Side-chain swaps in a nanobody against a nucleoside deaminase

The target was a nucleoside deaminase from Actinomycetes.

Target sequence: MTDPARTDEYFLGLASEQARIGWEEGGVPIGAALVHDGEVLAVGRNRRVQMDSAIRHGETDCIERAGRLPAAVYRKSVLYTTLSPCFMCAGTALLYEIPRIVIGENRSFEMSESLLREHVNGQVDVPAGGQVKVPGPC

Starting nanobody, numbered sequentially rather than by an antibody scheme: EVQLVESGGGLVQAGESLRLSCAASGSLDNYYEVGWYRQPPGKQREGVAAILKGGELLYAESVKGRFAISKANAKNTVYLQMNSLRPEDTAVYYCKVFRSGVEYWGQGTQVTVSS

Predicted starting complex, target first:
Amino acid sequence: MTDPARTDEYFLGLASEQARIGWEEGGVPIGAALVHDGEVLAVGRNRRVQMDSAIRHGETDCIERAGRLPAAVYRKSVLYTTLSPCFMCAGTALLYEIPRIVIGENRSFEMSESLLREHVNGQVDVPAGGQVKVPGPC
Amino acid sequence: EVQLVESGGGLVQAGESLRLSCAASGSLDNYYEVGWYRQPPGKQREGVAAILKGGELLYAESVKGRFAISKANAKNTVYLQMNSLRPEDTAVYYCKVFRSGVEYWGQGTQVTVSS
């Protein structure tokens, strides 16, 4: 990693910025980013409130906004999320065989991490228990 | 289920301060988000200030530098200090906590700022 702006910390920061945007819109502050080969394919945020949706969590919103990608792209991607995923979001990641998930916070909520780790080639990373800070006004 | 009760709202003049309190019936420590939202007249509800698990603070751009959120875990209470109030801060202010896909809301307290 030759550019500090391309670390797990950086990409979690993009997810956190989406969380802040969604929260300013009146929703819950949960965000996500999908990254392939160090490049951001999409960002997303929880839009349950904004769109009156049962299923627009940060991760699923992010994957929807990434669109219908080739399977090989998903298989080489990393999903970043500000909060540990529920079963729905974990199942979506497993369906597309996303090999690595990076979670900002899992102390207030944890449901699916053991399931994700038991999947062949699944990797779940929770960076240090401290916050991942985004450069900027927060 | 947690119950939330807001207090401290009222009518004030522009430039004055108010402090809102939200008393919870249980611990606030386990929530991903603890914070304040507001609904201005005729507008959609918007985030005002929040404390996220791990200590990160969020503020709407319109209130940065004027409002401060804090939490007293021993008292199960979250506060919103609102300084330099403006007529556009007029709204019903709601306390909210969020955990595990579930939101809990107070009934709201009216803040009216006259010019």
């Amino acid at each position: 990693m030759t550019d500090p702006a391309r670390t797990d910390e950086y990409f979690l920061g993009l997810a956190s910025e989406q969380a802040r945007i969604g929260w300013e819109e009146g929703g819950v502050p949960i965000g996500a980013a999908l990254v392939h080969d160090g490049e951001v394919l999409a960002v997303g945020r929880n839009r349950r409130v904004q769109m009156d949706s049962a299923i627009r969590h940060g991760e699923t919103d992010c994957i929807e906004r990434a669109g219908r990608l080739p399977a090989a792209v998903y298989r080489k991607s990393v999903l970043y999320t500000t909060l540990s995923p529920c079963f729905m979001c974990a199942g979506t990641a497993l369906l597309y065989e996303i090999p690595r998930i990076v979670i900002g916070e899992n102390r207030s909520f944890e449901m699916s991490e053991s399931l994700l780790r038991e999947h062949v080639n699944g990797q779940v990373d929770v960076p240090a228990g401290g916050q991942v800070k985004v450069p900027g006004p927060c | 289920e947690v119950q939330l009760v807001e207090s401290g709202g009222g009518l004030v003049q522009a430039g004055e301060s108010l402090r809102l309190s939200c008393a919870a019936s249980g611990s606030l420590d386990n929530y991903y988000e603890v914070g304040w939202y507001r609904q201005p007249p005729g507008k959609q509800r918007e985030g005002v200030a929040a404390i996220l698990k791990g200590g990160e603070l969020l503020y709407a751009e319109s209130v940065k530098g004027r409002f401060a959120i804090s939490k007293a875990n021993a008292k199960n209470t979250v506060y919103l200090q609102m300084n330099s109030l403006r007529p556009e801060d007029t709204a019903v202010y709601y306390c909210k906590v969020f955990r595990s896909g579930v939101e809990y809301w107070g009934q709201g307290t009216q803040v009216t700022v006259s010019s």

Every structure, and every verdict on whether a swap strengthened, weakened or maintained binding, came from computation rather than measurement.

Round 1 made the swaps Tyr32Lys in the nanobody's CDR1 and Glu56Lys in CDR2. Tyr32 lay against target Pro29, Ile30 and Leu83 and hydrogen-bonded to the Pro29 backbone, while Glu56 had no consistent partner. The pair was predicted to diminish binding greatly, so the starting design remained the baseline. The variant could not be placed reliably on the target. A charge probably suited the nonpolar surroundings of Tyr32 poorly, though neither swap was tested alone.

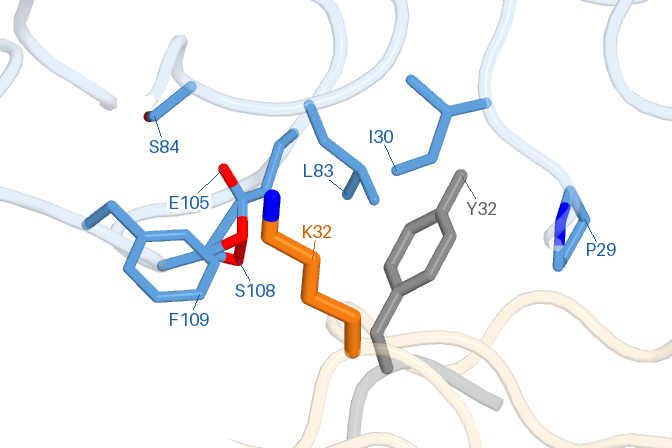
Tyr32Lys, with the old side chain in gray, the new in orange, and target residues including Pro29, Ile30 and Leu83 in blue. In every panel, a dashed line is a polar contact in that particular model; a bond that most other predictions lack is treated as absent in the text.

Round 2 tried Gly54Glu and Leu58Pro in CDR2. Gly54 grazed target Arg107, and Leu58 rested on target Arg20 and Trp23. This was a much poorer predicted binder, with no trustworthy bound structure. Either swap may have distorted the CDR, since glycine allows unusual backbone angles and proline lacks the amide hydrogen used in strand pairing.

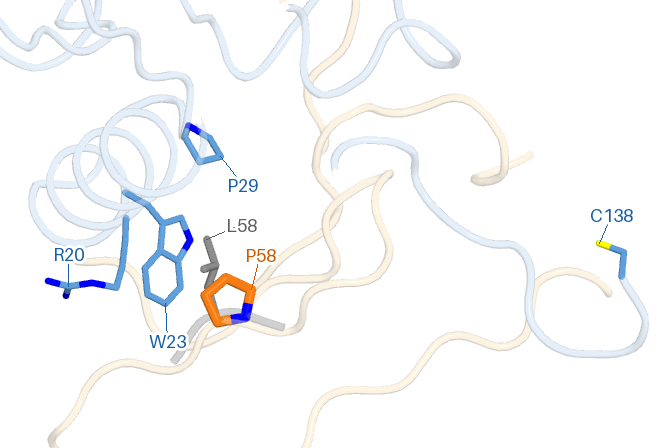
Leu58Pro with target Arg20, Trp23 and Pro29.

Round 3 combined Ala50Phe and Tyr59His, also in CDR2. The methyl of Ala50 sat against target Trp23, which Tyr59 only brushed. The swaps were expected to hurt severely. No dependable pose emerged, but a plausible reason is that phenylalanine could not fit where a methyl already met the tryptophan.

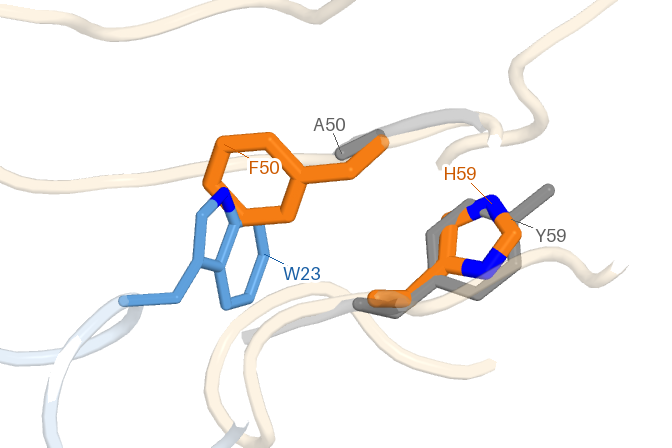
Ala50Phe and Tyr59His, laid onto the earlier design's pose, beside target Trp23.

Round 4 introduced Ser100Asn and Gly101Tyr in CDR3. Ser100 touched target Phe109, and Gly101 just reached target Arg48. The result was a better predicted binder and became the baseline. Asn100 kept the Phe109 contact, while Tyr101 settled against target Ile30, His57 and Phe109 and hydrogen-bonded to His57. An aromatic ring filling space that glycine had left empty is the likely explanation, although the two swaps were not separated.

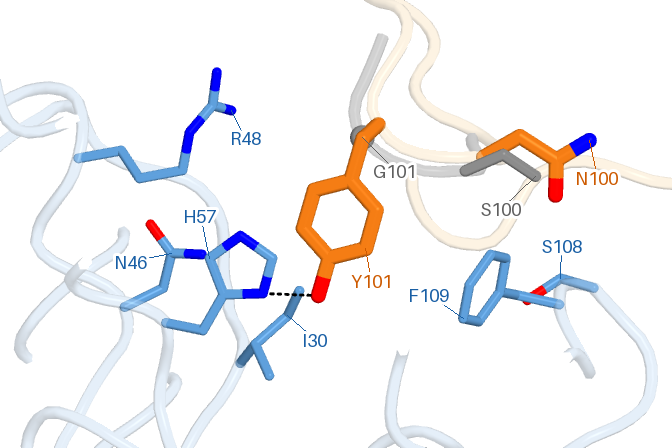
Gly101Tyr and Ser100Asn among target Ile30, Arg48, His57 and Phe109.

Round 5 paired Lys53Arg in CDR2 with Arg99Glu in CDR3. Lys53 leaned on target Glu105, and Arg99 touched target Ser108 and hydrogen-bonded to its backbone. Binding was predicted to diminish. Arg53 formed a salt bridge with Glu105 but approached the like charge of target Arg107, and both new residues hydrogen-bonded to Ser108. Elsewhere, binder Glu103 gained a salt bridge with target Arg48, while binder Tyr32 lost a hydrogen bond to target Thr82. The added polar contacts may not have repaid the cost of stripping water from charged groups.

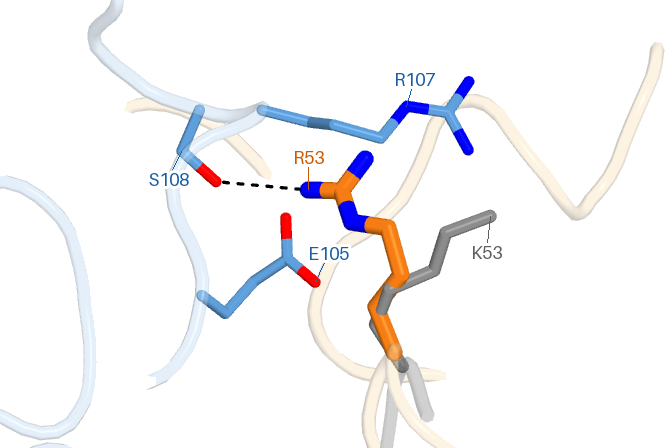
Lys53Arg with target Glu105, Arg107 and Ser108.

Round 6 made Leu58Trp and Tyr59Ile. Leu58 lay across target Arg20, Trp23 and Pro29, while Tyr59 skimmed Trp23. Together they were predicted to boost binding, and both were carried forward. Trp58 kept the leucine's partners and added target Ala19, and the Ile59 backbone hydrogen-bonded to Arg20. Binder Gly47, in the framework, gained a backbone hydrogen bond with Trp23, though a few contacts elsewhere lapsed. The broad indole probably covered this target helix more fully, with Ile59 perhaps helping to seat the strand.

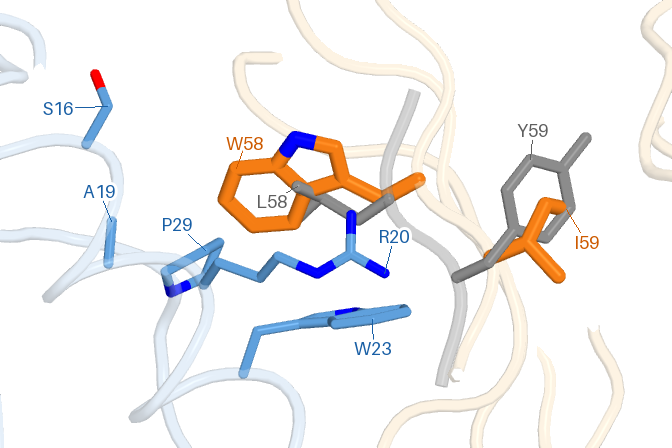
Leu58Trp and Tyr59Ile with target Ala19, Arg20, Trp23 and Pro29.

Round 7 tested Phe98Ile in CDR3, where the ring had rested on target Val28 and Ile30. This single swap was expected to hurt badly. Ile98 retained Val28 but no longer reached Ile30, and binder Tyr32 lost its hydrogen bond to target Thr82. Hydrophobic character alone seemed insufficient, as spanning this target loop apparently took the length and flat face of a ring.

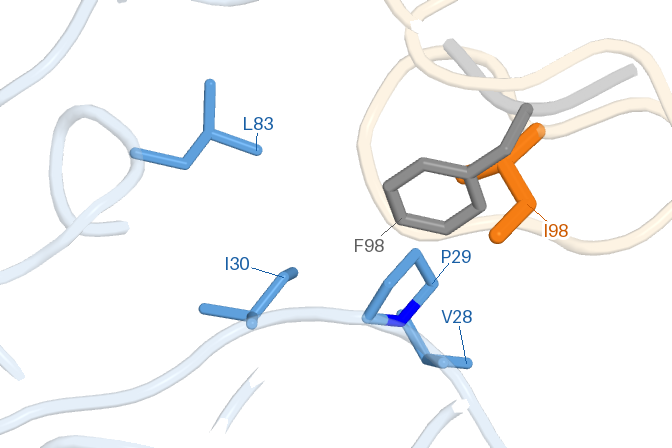
Phe98Ile with target Val28, Pro29, Ile30 and Leu83.

Round 8 brought together Glu33Tyr in CDR1 and Ala50Tyr. Glu33 hydrogen-bonded to target Trp23 and touched target Pro29, and Ala50 met the same tryptophan. Predicted binding fell sharply, and the complex could not be modelled with confidence. As in round 3, a large ring at binder position 50 may have crowded Trp23, this time with a second bulky residue nearby.

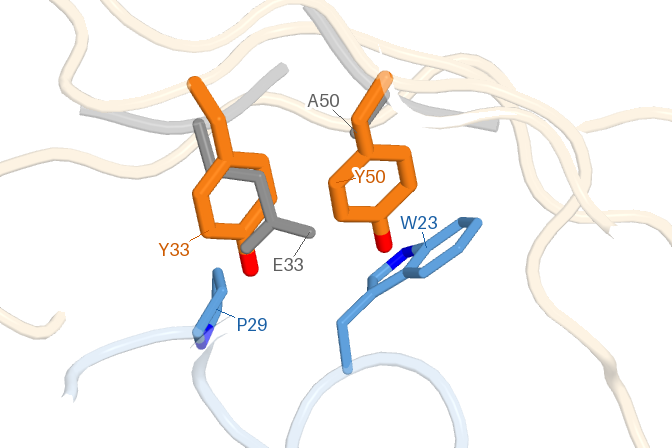
Glu33Tyr and Ala50Tyr beside target Trp23 and Pro29.

Round 9 coupled Glu33Tyr with Arg99Lys. In the baseline, Glu33 engaged target Trp23 and Pro29, while Arg99 now only grazed target Ser108. The variant was a poorer predicted binder. Tyr33 still touched Pro29 but made no hydrogen bond to Trp23, Lys99 found no lasting partner, and binder Asn100 left target Phe109. Losing a good acceptor for the indole NH probably mattered. The milder decline than in round 8 suggested that Ala50Tyr had done harm of its own.

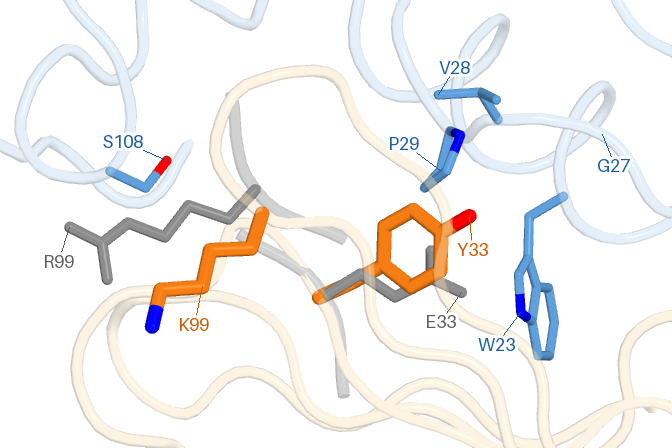
Glu33Tyr and Arg99Lys with target Trp23, Pro29 and Ser108.

Round 10 tried Asn30Gly in CDR1 with Lys53Arg. Binder Asn30 lightly touched target Arg107 and Ser108, and Lys53 lay against target Glu105. Predicted binding was essentially unchanged, and the baseline stood. Gly30 stayed marginal, while Arg53 again formed a salt bridge with Glu105 and came close to Arg107. Attraction and repulsion may have cancelled. The comparison also hinted, without proving it, that Arg99Glu contributed to the decline in round 5.

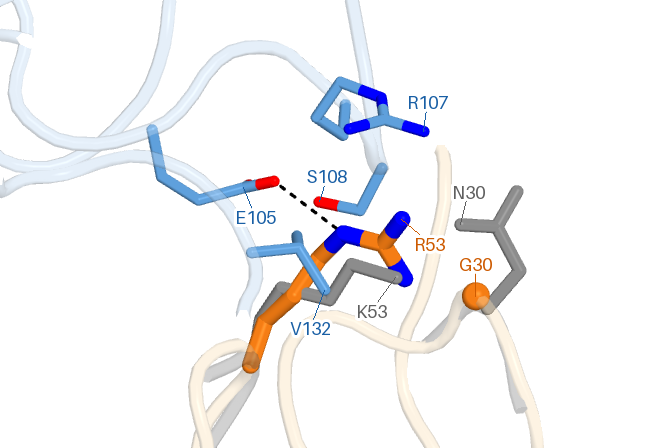
Lys53Arg and Asn30Gly with target Glu105, Arg107 and Ser108.

Round 11 made Ala50Pro and, in CDR3, Glu103Met. Ala50 contacted target Trp23, and Glu103 contacted target Val28. The pair was predicted to diminish binding markedly. Pro50 still met Trp23, and Met103 reached target Val49 as well as Val28. However, the hydrogen bonds from binder Glu33 and Gly47 to Trp23 disappeared, as did one from binder Tyr37 to the backbone of target Gly27. Proline may have warped the sheet that presents these groups, a cost that extra nonpolar contact would hardly offset.

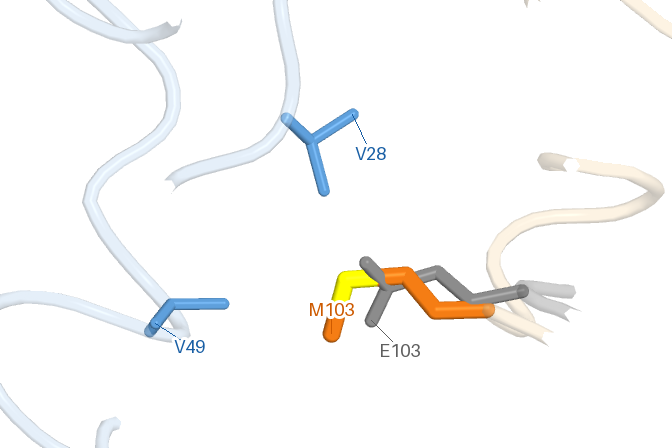
Glu103Met with target Val28 and Val49.

Round 12 tested Arg99Tyr and Asn100Met. Arg99 brushed target Ser108, and Asn100 rested on target Phe109. The swaps were expected neither to help nor to hurt, and were not kept. Both new side chains made only glancing contact, while binder Tyr101 gained a hydrogen bond to target Asn46. The two positions probably lay at the rim, where greasier side chains found little to bury against.

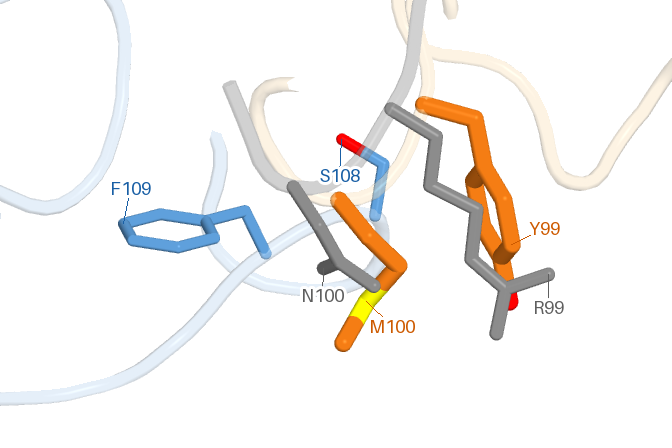
Asn100Met and Arg99Tyr beside target Ser108 and Phe109.

Round 13 introduced Tyr31Ser and Tyr32Leu in CDR1. Tyr31 scarcely met target Ser108, whereas Tyr32 touched target Pro29, Leu83 and Glu105 and hydrogen-bonded to target Thr82 and the Pro29 backbone. A poorer predicted binder resulted. Ser31 remained peripheral, and Leu32 contacted target Pro29 and Ile30 but made neither hydrogen bond. Read alongside round 1, this suggested that the site favored both the ring and the hydroxyl of Tyr32.

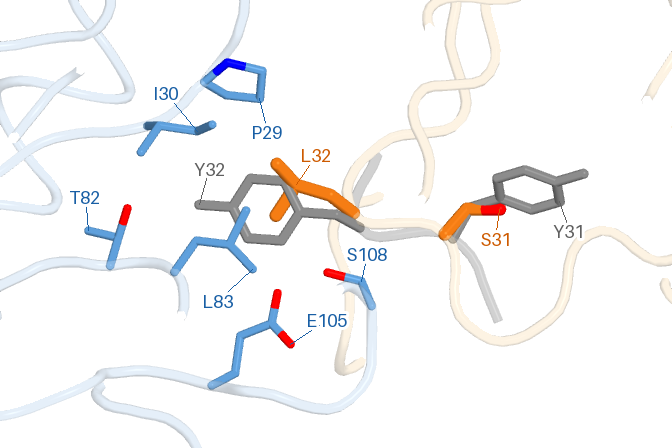
Tyr32Leu and Tyr31Ser with target Pro29, Ile30, Thr82, Leu83 and Ser108.

Round 14 made the single swap Lys53Ser, replacing a lysine that lay against target Glu105 without forming a salt bridge. It was expected to help, and it joined the baseline. Ser53 kept that contact and added a hydrogen bond to Glu105. A short, neutral donor could plausibly engage the carboxylate without bringing a positive charge near target Arg107, which would explain its advantage over both lysine and arginine.

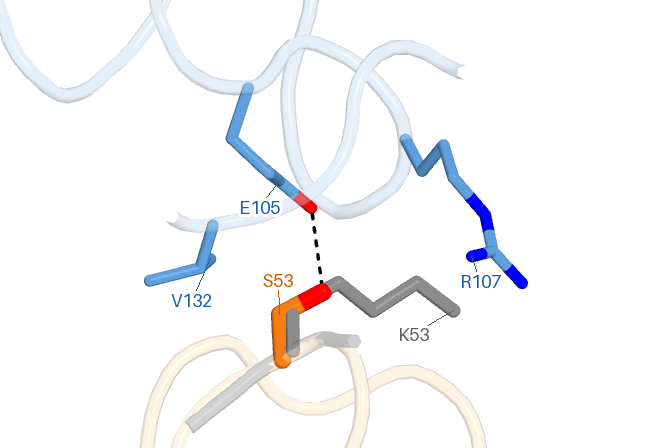
Lys53Ser with target Glu105, Arg107 and Val132.

Round 15 tried Asp29Tyr in CDR1, where the aspartate had no persistent contact with the target. Predicted binding held about level, and the swap was left behind. Binder Tyr29 found no partner either, so this position was probably too remote to matter much, despite small shifts in CDR3 contacts.

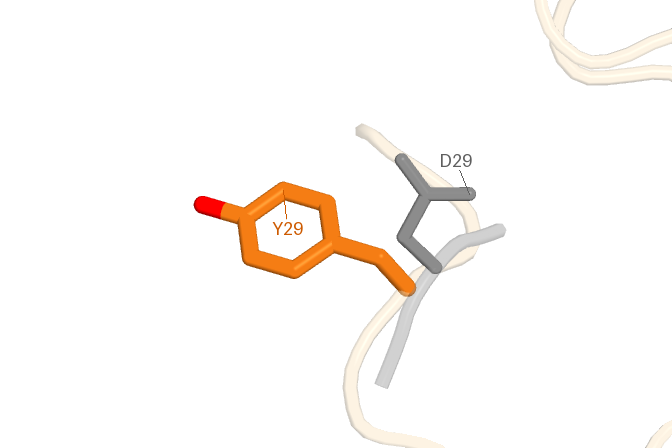
Asp29Tyr, with no target residue close enough to be drawn.

Round 16 combined Leu52Ile in CDR2 with Tyr101Phe. Leu52 skimmed target Pro29, and Tyr101 nestled among target Ile30, His57, Leu83 and Phe109. The variant was a comparable predicted binder, so the baseline was retained. Ile52 touched just as lightly, while Phe101 kept the tyrosine's neighbors and added target Cys86. The ring, more than its hydroxyl, therefore seemed to be the useful part at position 101.

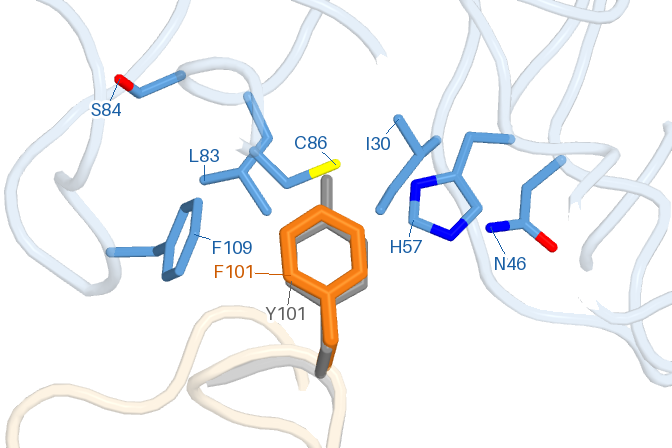
Tyr101Phe among target Ile30, His57, Leu83, Cys86 and Phe109.

Round 17 tested Trp58Val, where the indole had covered target Ala19, Arg20, Trp23 and Pro29. Binding was predicted to diminish steeply, and the swap was dropped. Val58 reached only Trp23, and the backbone of binder Ile59 lost its hydrogen bond to Arg20. Because this swap came alone, it supported the inference from round 6 that broad coverage of the helix mattered.

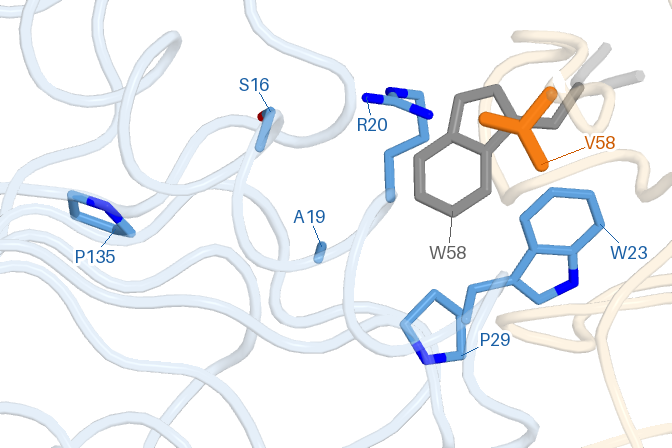
Trp58Val with target Ala19, Arg20, Trp23 and Pro29.

The best design overall was the baseline from round 14, carrying Lys53Ser, Leu58Trp, Tyr59Ile, Ser100Asn and Gly101Tyr. It was a far better predicted binder than the start, with a confidently modelled interface.

Final sequence: EVQLVESGGGLVQAGESLRLSCAASGSLDNYYEVGWYRQPPGKQREGVAAILSGGELWIAESVKGRFAISKANAKNTVYLQMNSLRPEDTAVYYCKVFRNYVEYWGQGTQVTVSS

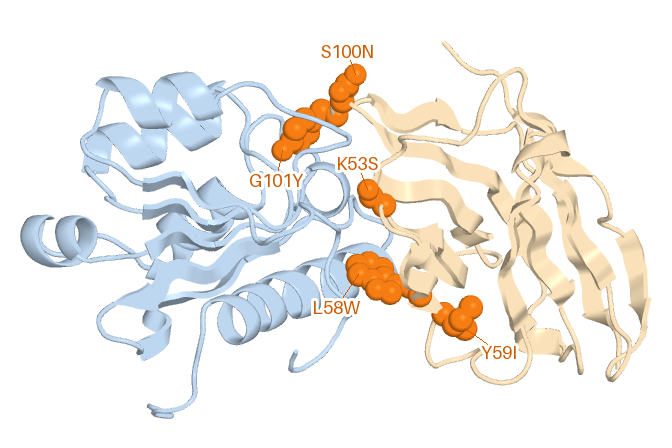
The whole final complex, with the target in pale blue, the binder in pale orange, and side chains that differ from the start as orange spheres.

Overall, the predictions favored aromatic side chains on the target's nonpolar patches. Binder Trp58 covered the helix bearing target Arg20 and Trp23, and binder Tyr32 and Phe98 held the target's Val28 to Ile30 loop, with Tyr32 also supplying hydrogen bonds. Either tyrosine or phenylalanine at binder position 101 suited the space by target His57 and Phe109. Beside target Trp23, the models preferred a small alanine at binder position 50, a hydrogen-bonding glutamate at 33, and undisturbed framework contacts from Tyr37 and Gly47. Near target Glu105 and Arg107, they preferred a small neutral donor at binder position 53.

Binder positions 29, 30, 52, 99 and 100 tolerated some swaps without predicted gain. The clearest things to avoid were smaller aliphatic residues at 58 and 98. On the less certain evidence of paired swaps, the predictions also disfavored bulky rings at 33 or 50, proline at 50 or 58, and lysine or leucine in place of Tyr32.